An arginine projects from a positively charged loop of the target, a Tenascin-X-like protein from Sauria, beside strands that expose leucine, valine and tyrosine side chains. The binder is a nanobody that meets this surface with its CDR2 and CDR3 loops. All structures and binding outcomes here come from computation, and none from experiment.

The target sequence, possibly a single domain, is: LSVLDVTSDSVRLYWTVPTGSFDSFLVQYKDADGQPQALPVEGSSREVTVNNLAPSRRYKFNLYGVSGRKRSSPLSTDATTASLT

The starting nanobody is: QVQLVESGGGLVQPGGSLRLSCAASGFSVSDRNMAWFRQAPGKEREGVSWLFVEIGATTYVDSVKDRFTISRHNANNTVYLQMNMLKPEDTAIYYCAAQDAGGLSVFERDYDYWGQGTQVTVSS

Folding the sequences together gives this model.
């Protein structure tokens, strides 16, 4: 799980699946108000953009692979949004 | 022994609000993932809102984002769906569903316990 790009209000994440497949993915993060959010992503996707973030703030992202009633161990990354000046 | 009972449906004007309740028995709403699904006439049942207990996070289908809010009230073992700014396309039978806490699926096939449904009709 890696950061492709950041803006003042968004972070673009990408990942690889070396073996196997998943029905979907889920990105867990805390939003600009500190509220826990879950962002579901299609199992065919390998990137997602997380929007509506505050500028100049560090965010942590956890990625889960989802297969039926099972989930993977999370992969984690963080990113700091750009400043508004 | 596990039961989910929906209530709070009814007829409402466009732009109105309703709060649906899902009373659970046989388990604690804090121990399972809870979700709302809906089925409009002539359509397949679709997911509306999900509460994932182990990660402590919620999500919504795009068409209801910022209008609907899922919440839980542990003292009465009930999950709520607050529906605001209702539209005619929100007309459906709304179902409460539960999934084991270890899952993170949004798909109805992965939910084991279902209520009987409550009708919501949005019409002028």
């Amino acid at each position: 799980l890696s950061v492709l790009d950041v803006t003042s209000d968004s972070v673009r994440l990408y990942w690889t699946v070396p073996t196997g497949s998943f029905d979907s993915f889920l990105v867990q993060y805390k939003d600009a108000d500190g509220q826990p959010q879950a962002l579901p992503v299609e199992g065919s996707s390998r990137e997602v953009t997380v929007n509506n973030l505050a500028p100049s703030r560090r965010y942590k992202f956890n990625l889960y692979g989802v297969s039926g009633r099972k989930r993977s161990s999370p992969l984690s990354t963080d990113a700091t949004t750009a400043s508004l000046t | 022994q596990v039961q989910l009972v929906e209530s709070g449906g009814g007829l409402v004007q466009p732009g109105g609000s309703l709060r649906l309740s899902c009373a659970a028995s046989g388990f604690s709403v804090s121990d399972r993932n809870m979700a709302w699904f809906r089925q409009a006439p002539g359509k397949e049942r679709e997911g509306v809102s999900w509460l994932f207990v182990e990660i402590g996070a919620t999500t919504y289908v795009d068409s209801v984002k910022d209008r609907f809010t899922i919440s839980r009230h542990n003292a009465n073992n009930t999950v709520y769906l607050q529906m605001n700014m209702l539209k005619p396309e929100d007309t459906a039978i709304y179902y409460c569903a539960a999934q084991d806490a270890g899952g993170l699926s949004v798909f109805e096939r992965d939910y084991d316990y279902w209520g009987q449904g409550t009708q919501v009709t949005v019409s002028s």

Residues are numbered sequentially along each chain, with no antibody numbering scheme. Every replacement is in the binder, and each mutant is made from, and compared with, the best design so far, initially the starting nanobody.

## Mutant 1

Binder I55, in CDR2, packs on target Q28 and Y64 and hydrogen-bonds to Q28 through its backbone. D112, in CDR3, forms a salt bridge with target R69. What do I55E and D112S do together?

Result: Computed binding goes down, and no reliable pose emerges. A charge in a hydrophobic contact and a lost salt bridge are both plausible causes.

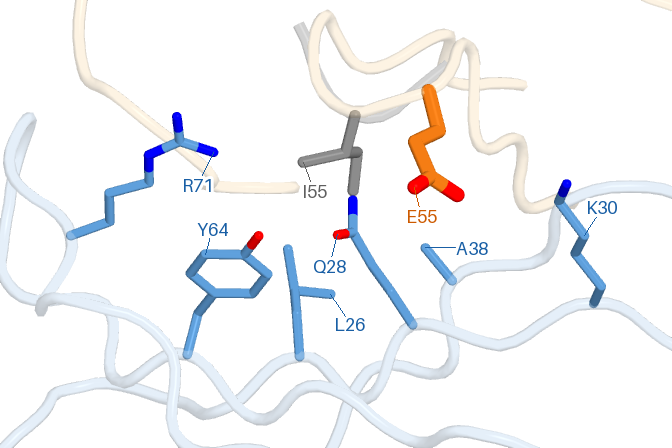
I55E near target Q28 and Y64, with the old side chain gray, the new one orange and target residues blue. Here and below, any dashes link polar atoms that lie close in one sampled model; some don't hold up in repeat predictions, and the text doesn't count them.

## Mutant 2

In CDR2, F52 rests on target L26 and A38, while E54 pairs with target R71. How does the binder fare with F52Y and E54A?

Result: It is a poorer predicted binder, with an uncertain placement. Alanine cannot form the salt bridge, and tyrosine's hydroxyl may suit the nonpolar patch badly.

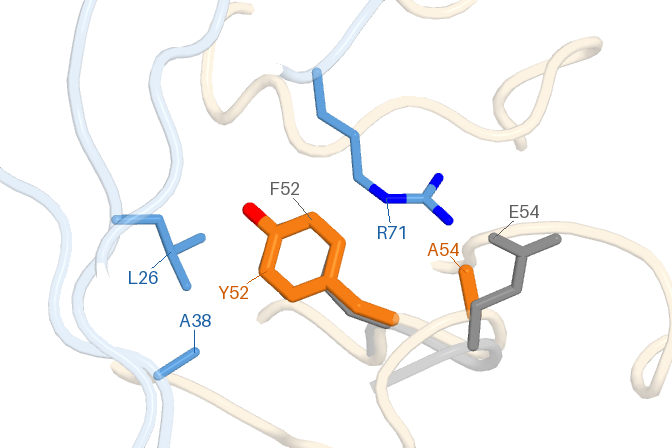
F52Y and E54A with target L26, A38 and R71.

## Mutant 3

L104, in CDR3, sits against target Y64, V66 and R71, and R109 forms a salt bridge with target D23. What follows from L104G with R109N?

Result: Predicted affinity decreases sharply, and the model finds no convincing complex. Glycine probably leaves a hydrophobic pocket empty, though the lost charge pair may also contribute.

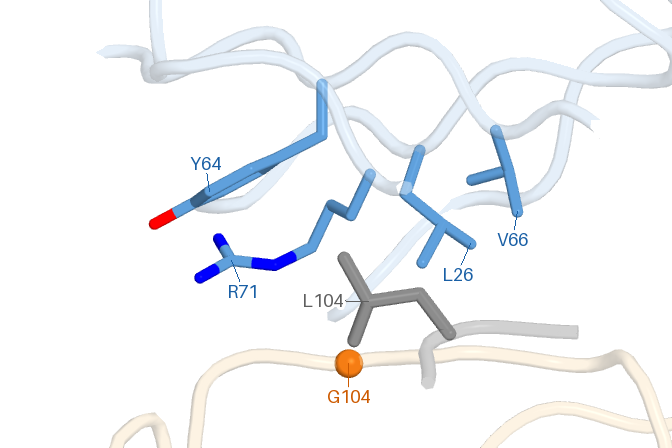
L104G with target L26, Y64, V66 and R71.

## Mutant 4

T59, in CDR2, hydrogen-bonds to the backbone of target A38 and packs on A38 and P40. G102, in CDR3, only grazes target R69 and R71. What is the effect of T59I plus G102Y?

Result: The pair is predicted to be neutral and is not kept. Y102 packs on target K70 and R71 and hydrogen-bonds to the R71 backbone. I59 keeps the packing but loses the hydrogen bond, binder F52 and T58 lose their contacts with A38, and binder D110 nears the like-charged target D23. Gains and losses may cancel.

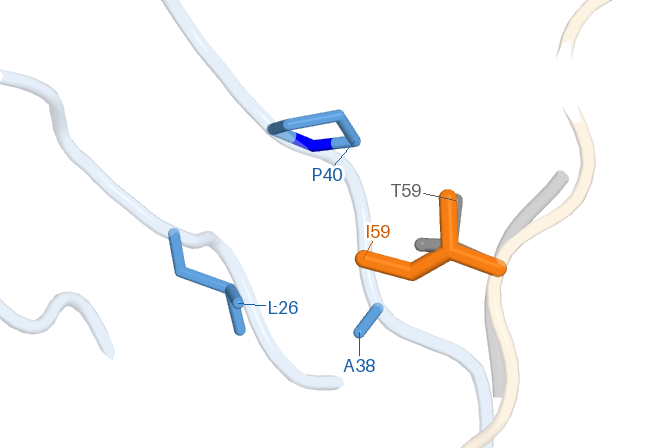
T59I beside target L26, A38 and P40.

## Mutant 5

Binder F52 lies on target L26 and A38, and D110, in CDR3, lies on target G68. How does computed binding respond to F52W and D110F?

Result: It goes up greatly, making this the best design so far, and both replacements are carried forward. W52 packs on L26 alone, while F110 covers G68 and R69. Binder T58 gains a backbone hydrogen bond with target P36, although T59 stops packing on A38 and R109 loses its salt bridge with D23. The larger aromatic surfaces probably bury more of the target, but their shares cannot be separated.

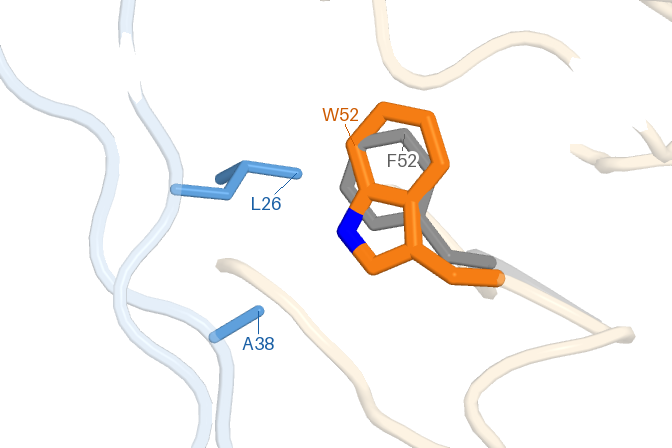
F52W with target L26 and A38.

## Mutant 6

In CDR3, G102 skims target R69 and R71, and E108 has no lasting target contact. Do G102A and E108A change anything?

Result: Predicted affinity stays about level, and neither is retained. A102 still only skims the arginines and A108 makes no steady contact, so both positions seem peripheral.

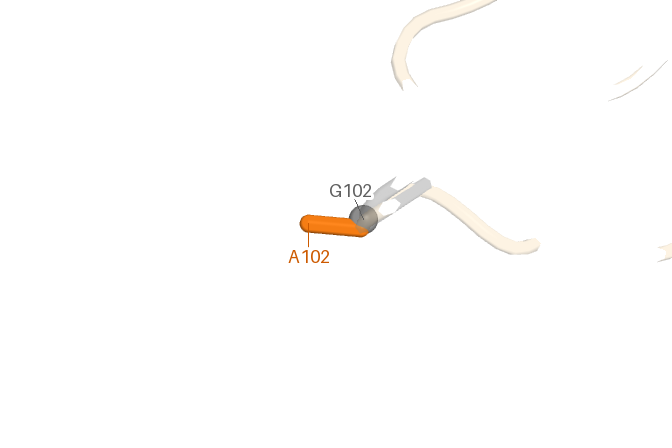
G102A, with no target residue near enough to draw.

## Mutant 7

Binder I55 contacts target Q28 and Y64, while S105, in CDR3, brushes target V66 and G68. What happens with I55V and S105Y?

Result: The combination is predicted to be strongly deleterious and yields no dependable pose. Valine may fill the space by Y64 less well, or tyrosine may be too bulky beside V66.

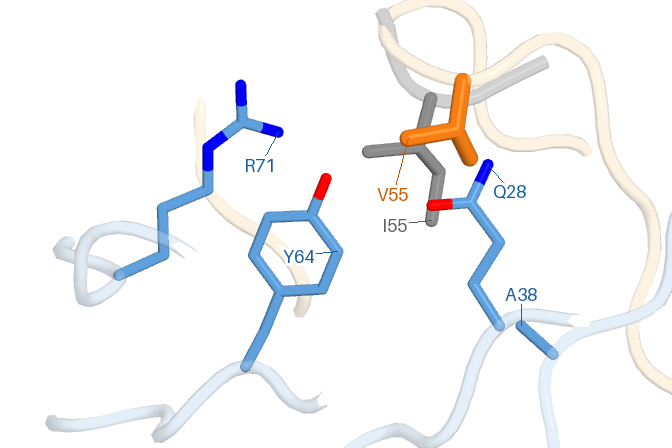
I55V, laid onto the earlier design's pose, near target Q28, A38, Y64 and R71.

## Mutant 8

In CDR3, G103 hardly reaches target R69, whereas F110 packs on G68 and R69. Where do G103L and F110G leave the binder?

Result: Computed binding goes down. L103 now packs on R69 and binder R109 regains its salt bridge with target D23, but G110 only grazes R69 and binder L104 loses target V66. The new contacts apparently fail to make up for the lost packing.

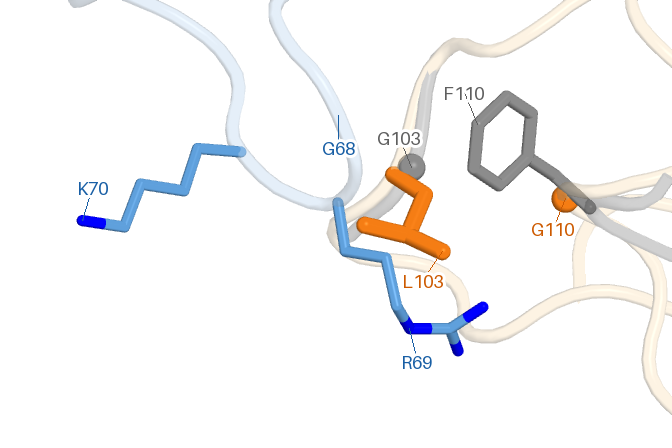
F110G and G103L with target G68, R69 and K70.

## Mutant 9

The backbone of T58, in CDR2, hydrogen-bonds to the backbone of target P36 and A38. Binder F110 covers target G68 and R69. What comes of T58G with F110G?

Result: This is a much poorer predicted binder, without a trustworthy pose. Glycine can still make backbone bonds, but its flexibility may loosen the strand pairing, adding to the loss of the aromatic ring.

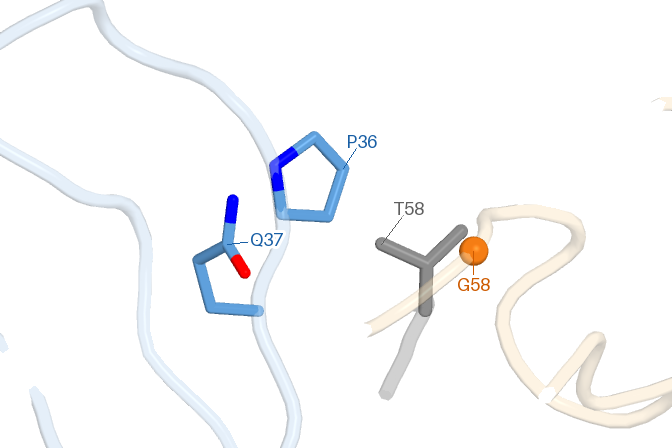
T58G beside target P36 and Q37.

## Mutant 10

R32, in CDR1, makes no steady contact with the target, and binder G102 lies at the fringe of target R69 and R71. How do R32A and G102A affect the prediction?

Result: They are predicted to be neutral, so the best design so far stands. The alanines add no contacts, consistent with positions outside the core of the interface.

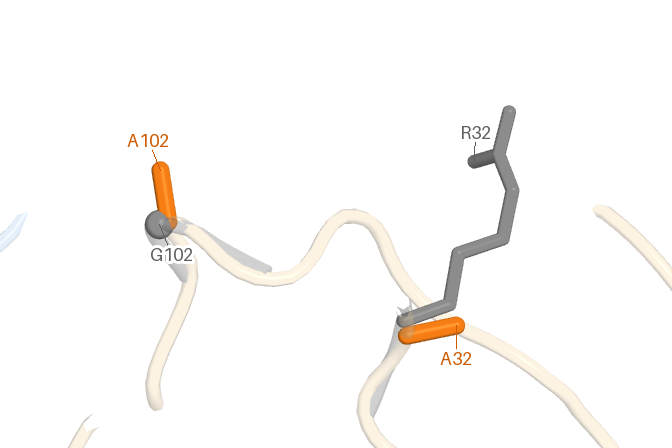
G102A and R32A, with no target residue close enough to appear.

## Mutant 11

In CDR2, G56 lightly touches target P36, and A57 packs on P36 and Q37. What do G56I and A57Y bring?

Result: A large decrease in predicted affinity, with no clear binding pose. The bigger side chains may crowd the target strand, or the loop may need glycine's flexibility at position 56.

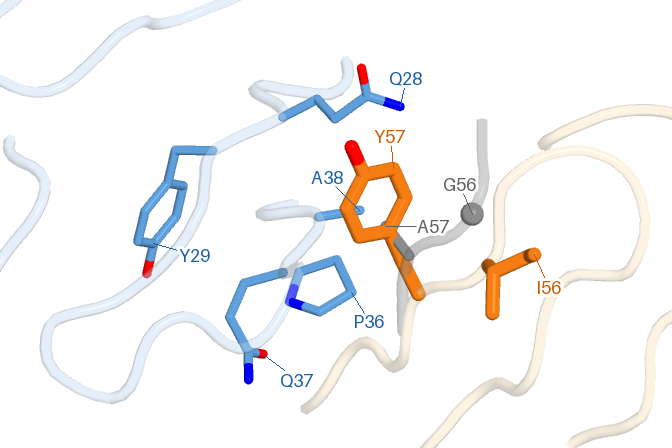
A57Y and G56I near target Q28, P36, Q37 and A38.

## Mutant 12

Binder A57 rests on target P36 and Q37, and D112 pairs with target R69. How does the design respond to A57G and D112A?

Result: Computed binding goes down steeply, leaving the complex poorly defined. A small packing contact and a salt bridge are removed at once, and either could matter.

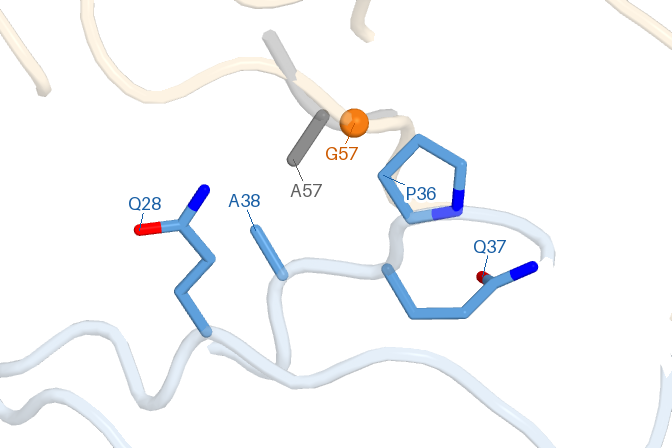
A57G with target Q28, P36, Q37 and A38.

## Mutant 13

In CDR3, S105 just reaches target V66 and G68, and R109 now only brushes target D23 and R69. What is predicted for S105N with R109W?

Result: They are strongly deleterious in the model, which cannot place the binder with confidence. Such faint original contacts do not explain the drop; crowding or an altered loop shape is possible.

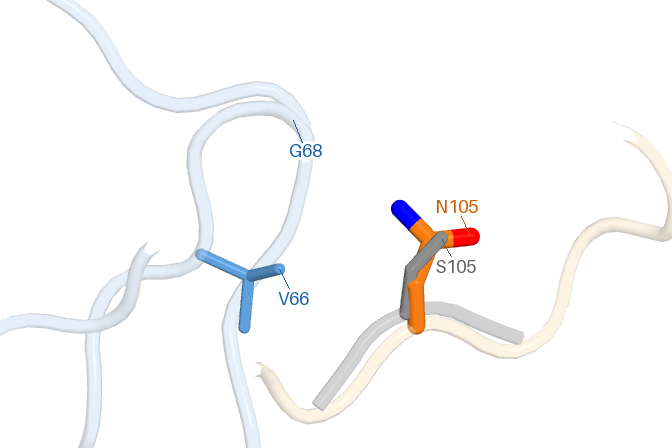
S105N, laid onto the earlier design's pose, beside target V66 and G68.

## Mutant 14

Binder R109 sits at the edge of target D23 and R69, while F110 packs on G68 and R69. What is the outcome of R109T and F110D?

Result: Predicted affinity decreases. T109 scarcely touches R69, and D110 keeps G68 but loses R69. This fits a preference for a ring over an acid at position 110, although R109T may share the blame.

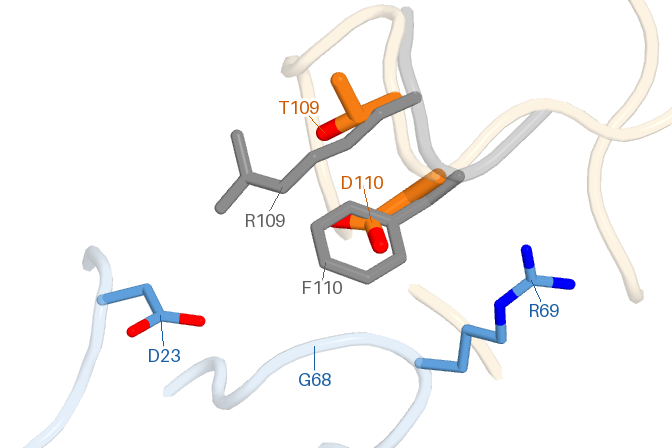
F110D and R109T with target D23, G68 and R69.

## Mutant 15

Binder R32 has no stable target contact, and F107, in CDR3, now only skims target D23 and S24. How do R32A and F107E turn out?

Result: The mutant is a better predicted binder and becomes the best design so far, with both replacements kept. A32 makes no steady contact and E107 lies near the like-charged D23, so the contacts do not explain the gain. R32A was neutral alongside G102A, which hints at F107E without isolating it.

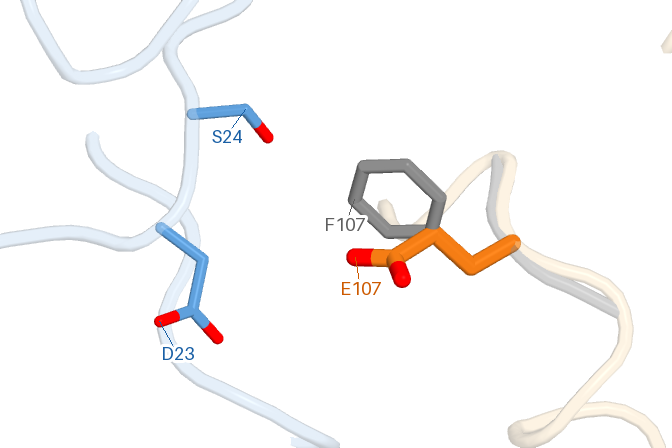
F107E near target D23 and S24.

## Mutant 16

Binder I55 packs on target Q28 and Y64, and T58 pairs backbone to backbone with target P36 and A38. What do I55L and T58D do?

Result: Computed binding goes down sharply, and no credible pose remains. Both original residues branch at the beta carbon, which favors an extended backbone, so replacing them may disturb the strand pairing. Leucine may also fit Y64 less well.

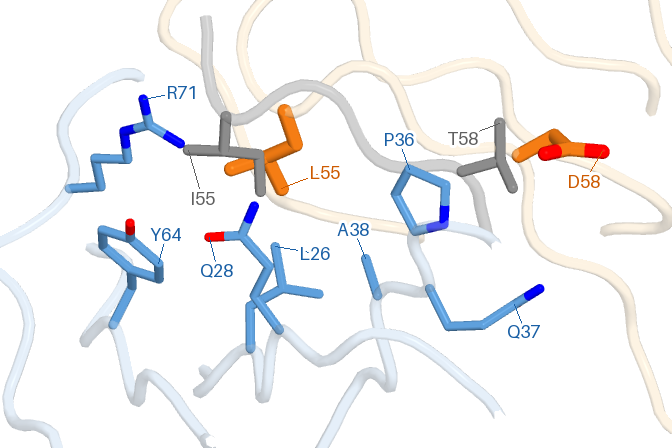
I55L and T58D with target Q28, P36, A38 and Y64.

## What the target wants

The best design overall is mutant 15, which carries R32A, F52W, F107E and D110F. It is a far better predicted binder than the start, with a moderately confident modelled interface.

Its sequence is: QVQLVESGGGLVQPGGSLRLSCAASGFSVSDANMAWFRQAPGKEREGVSWLWVEIGATTYVDSVKDRFTISRHNANNTVYLQMNMLKPEDTAIYYCAAQDAGGLSVEERFYDYWGQGTQVTVSS

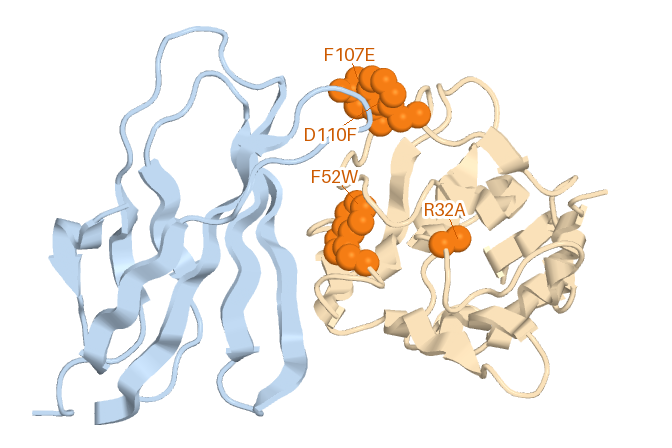
The whole final complex, with the target pale blue, the binder pale orange and side chains that differ from the start as orange spheres.

Because replacements came in pairs, preferences at single positions are inferences. In CDR2, the predictions favor tryptophan at 52 on target L26, isoleucine at 55 against Q28 and Y64, and small residues at 56 and 57 beside P36. Threonines at 58 and 59 hydrogen-bond to the backbone of the target's P36 to A38 strand.

At the target's basic loop, they favor acids at binder positions 54 and 112, paired with R71 and R69. They also favor leucine at 104 against Y64, V66 and R71, and phenylalanine at 110 over G68 and R69. Binder positions 32, 102 and 108 appear tolerant, glutamate is accepted at 107, and a salt bridge to target D23 seems dispensable.

The predictions argue against removing the acids at 54 or 112, putting glycine at 57, 58, 104 or 110, and enlarging 56, 57 or 105. Every mutant that replaces I55, even with valine or leucine, is also a poorer predicted binder.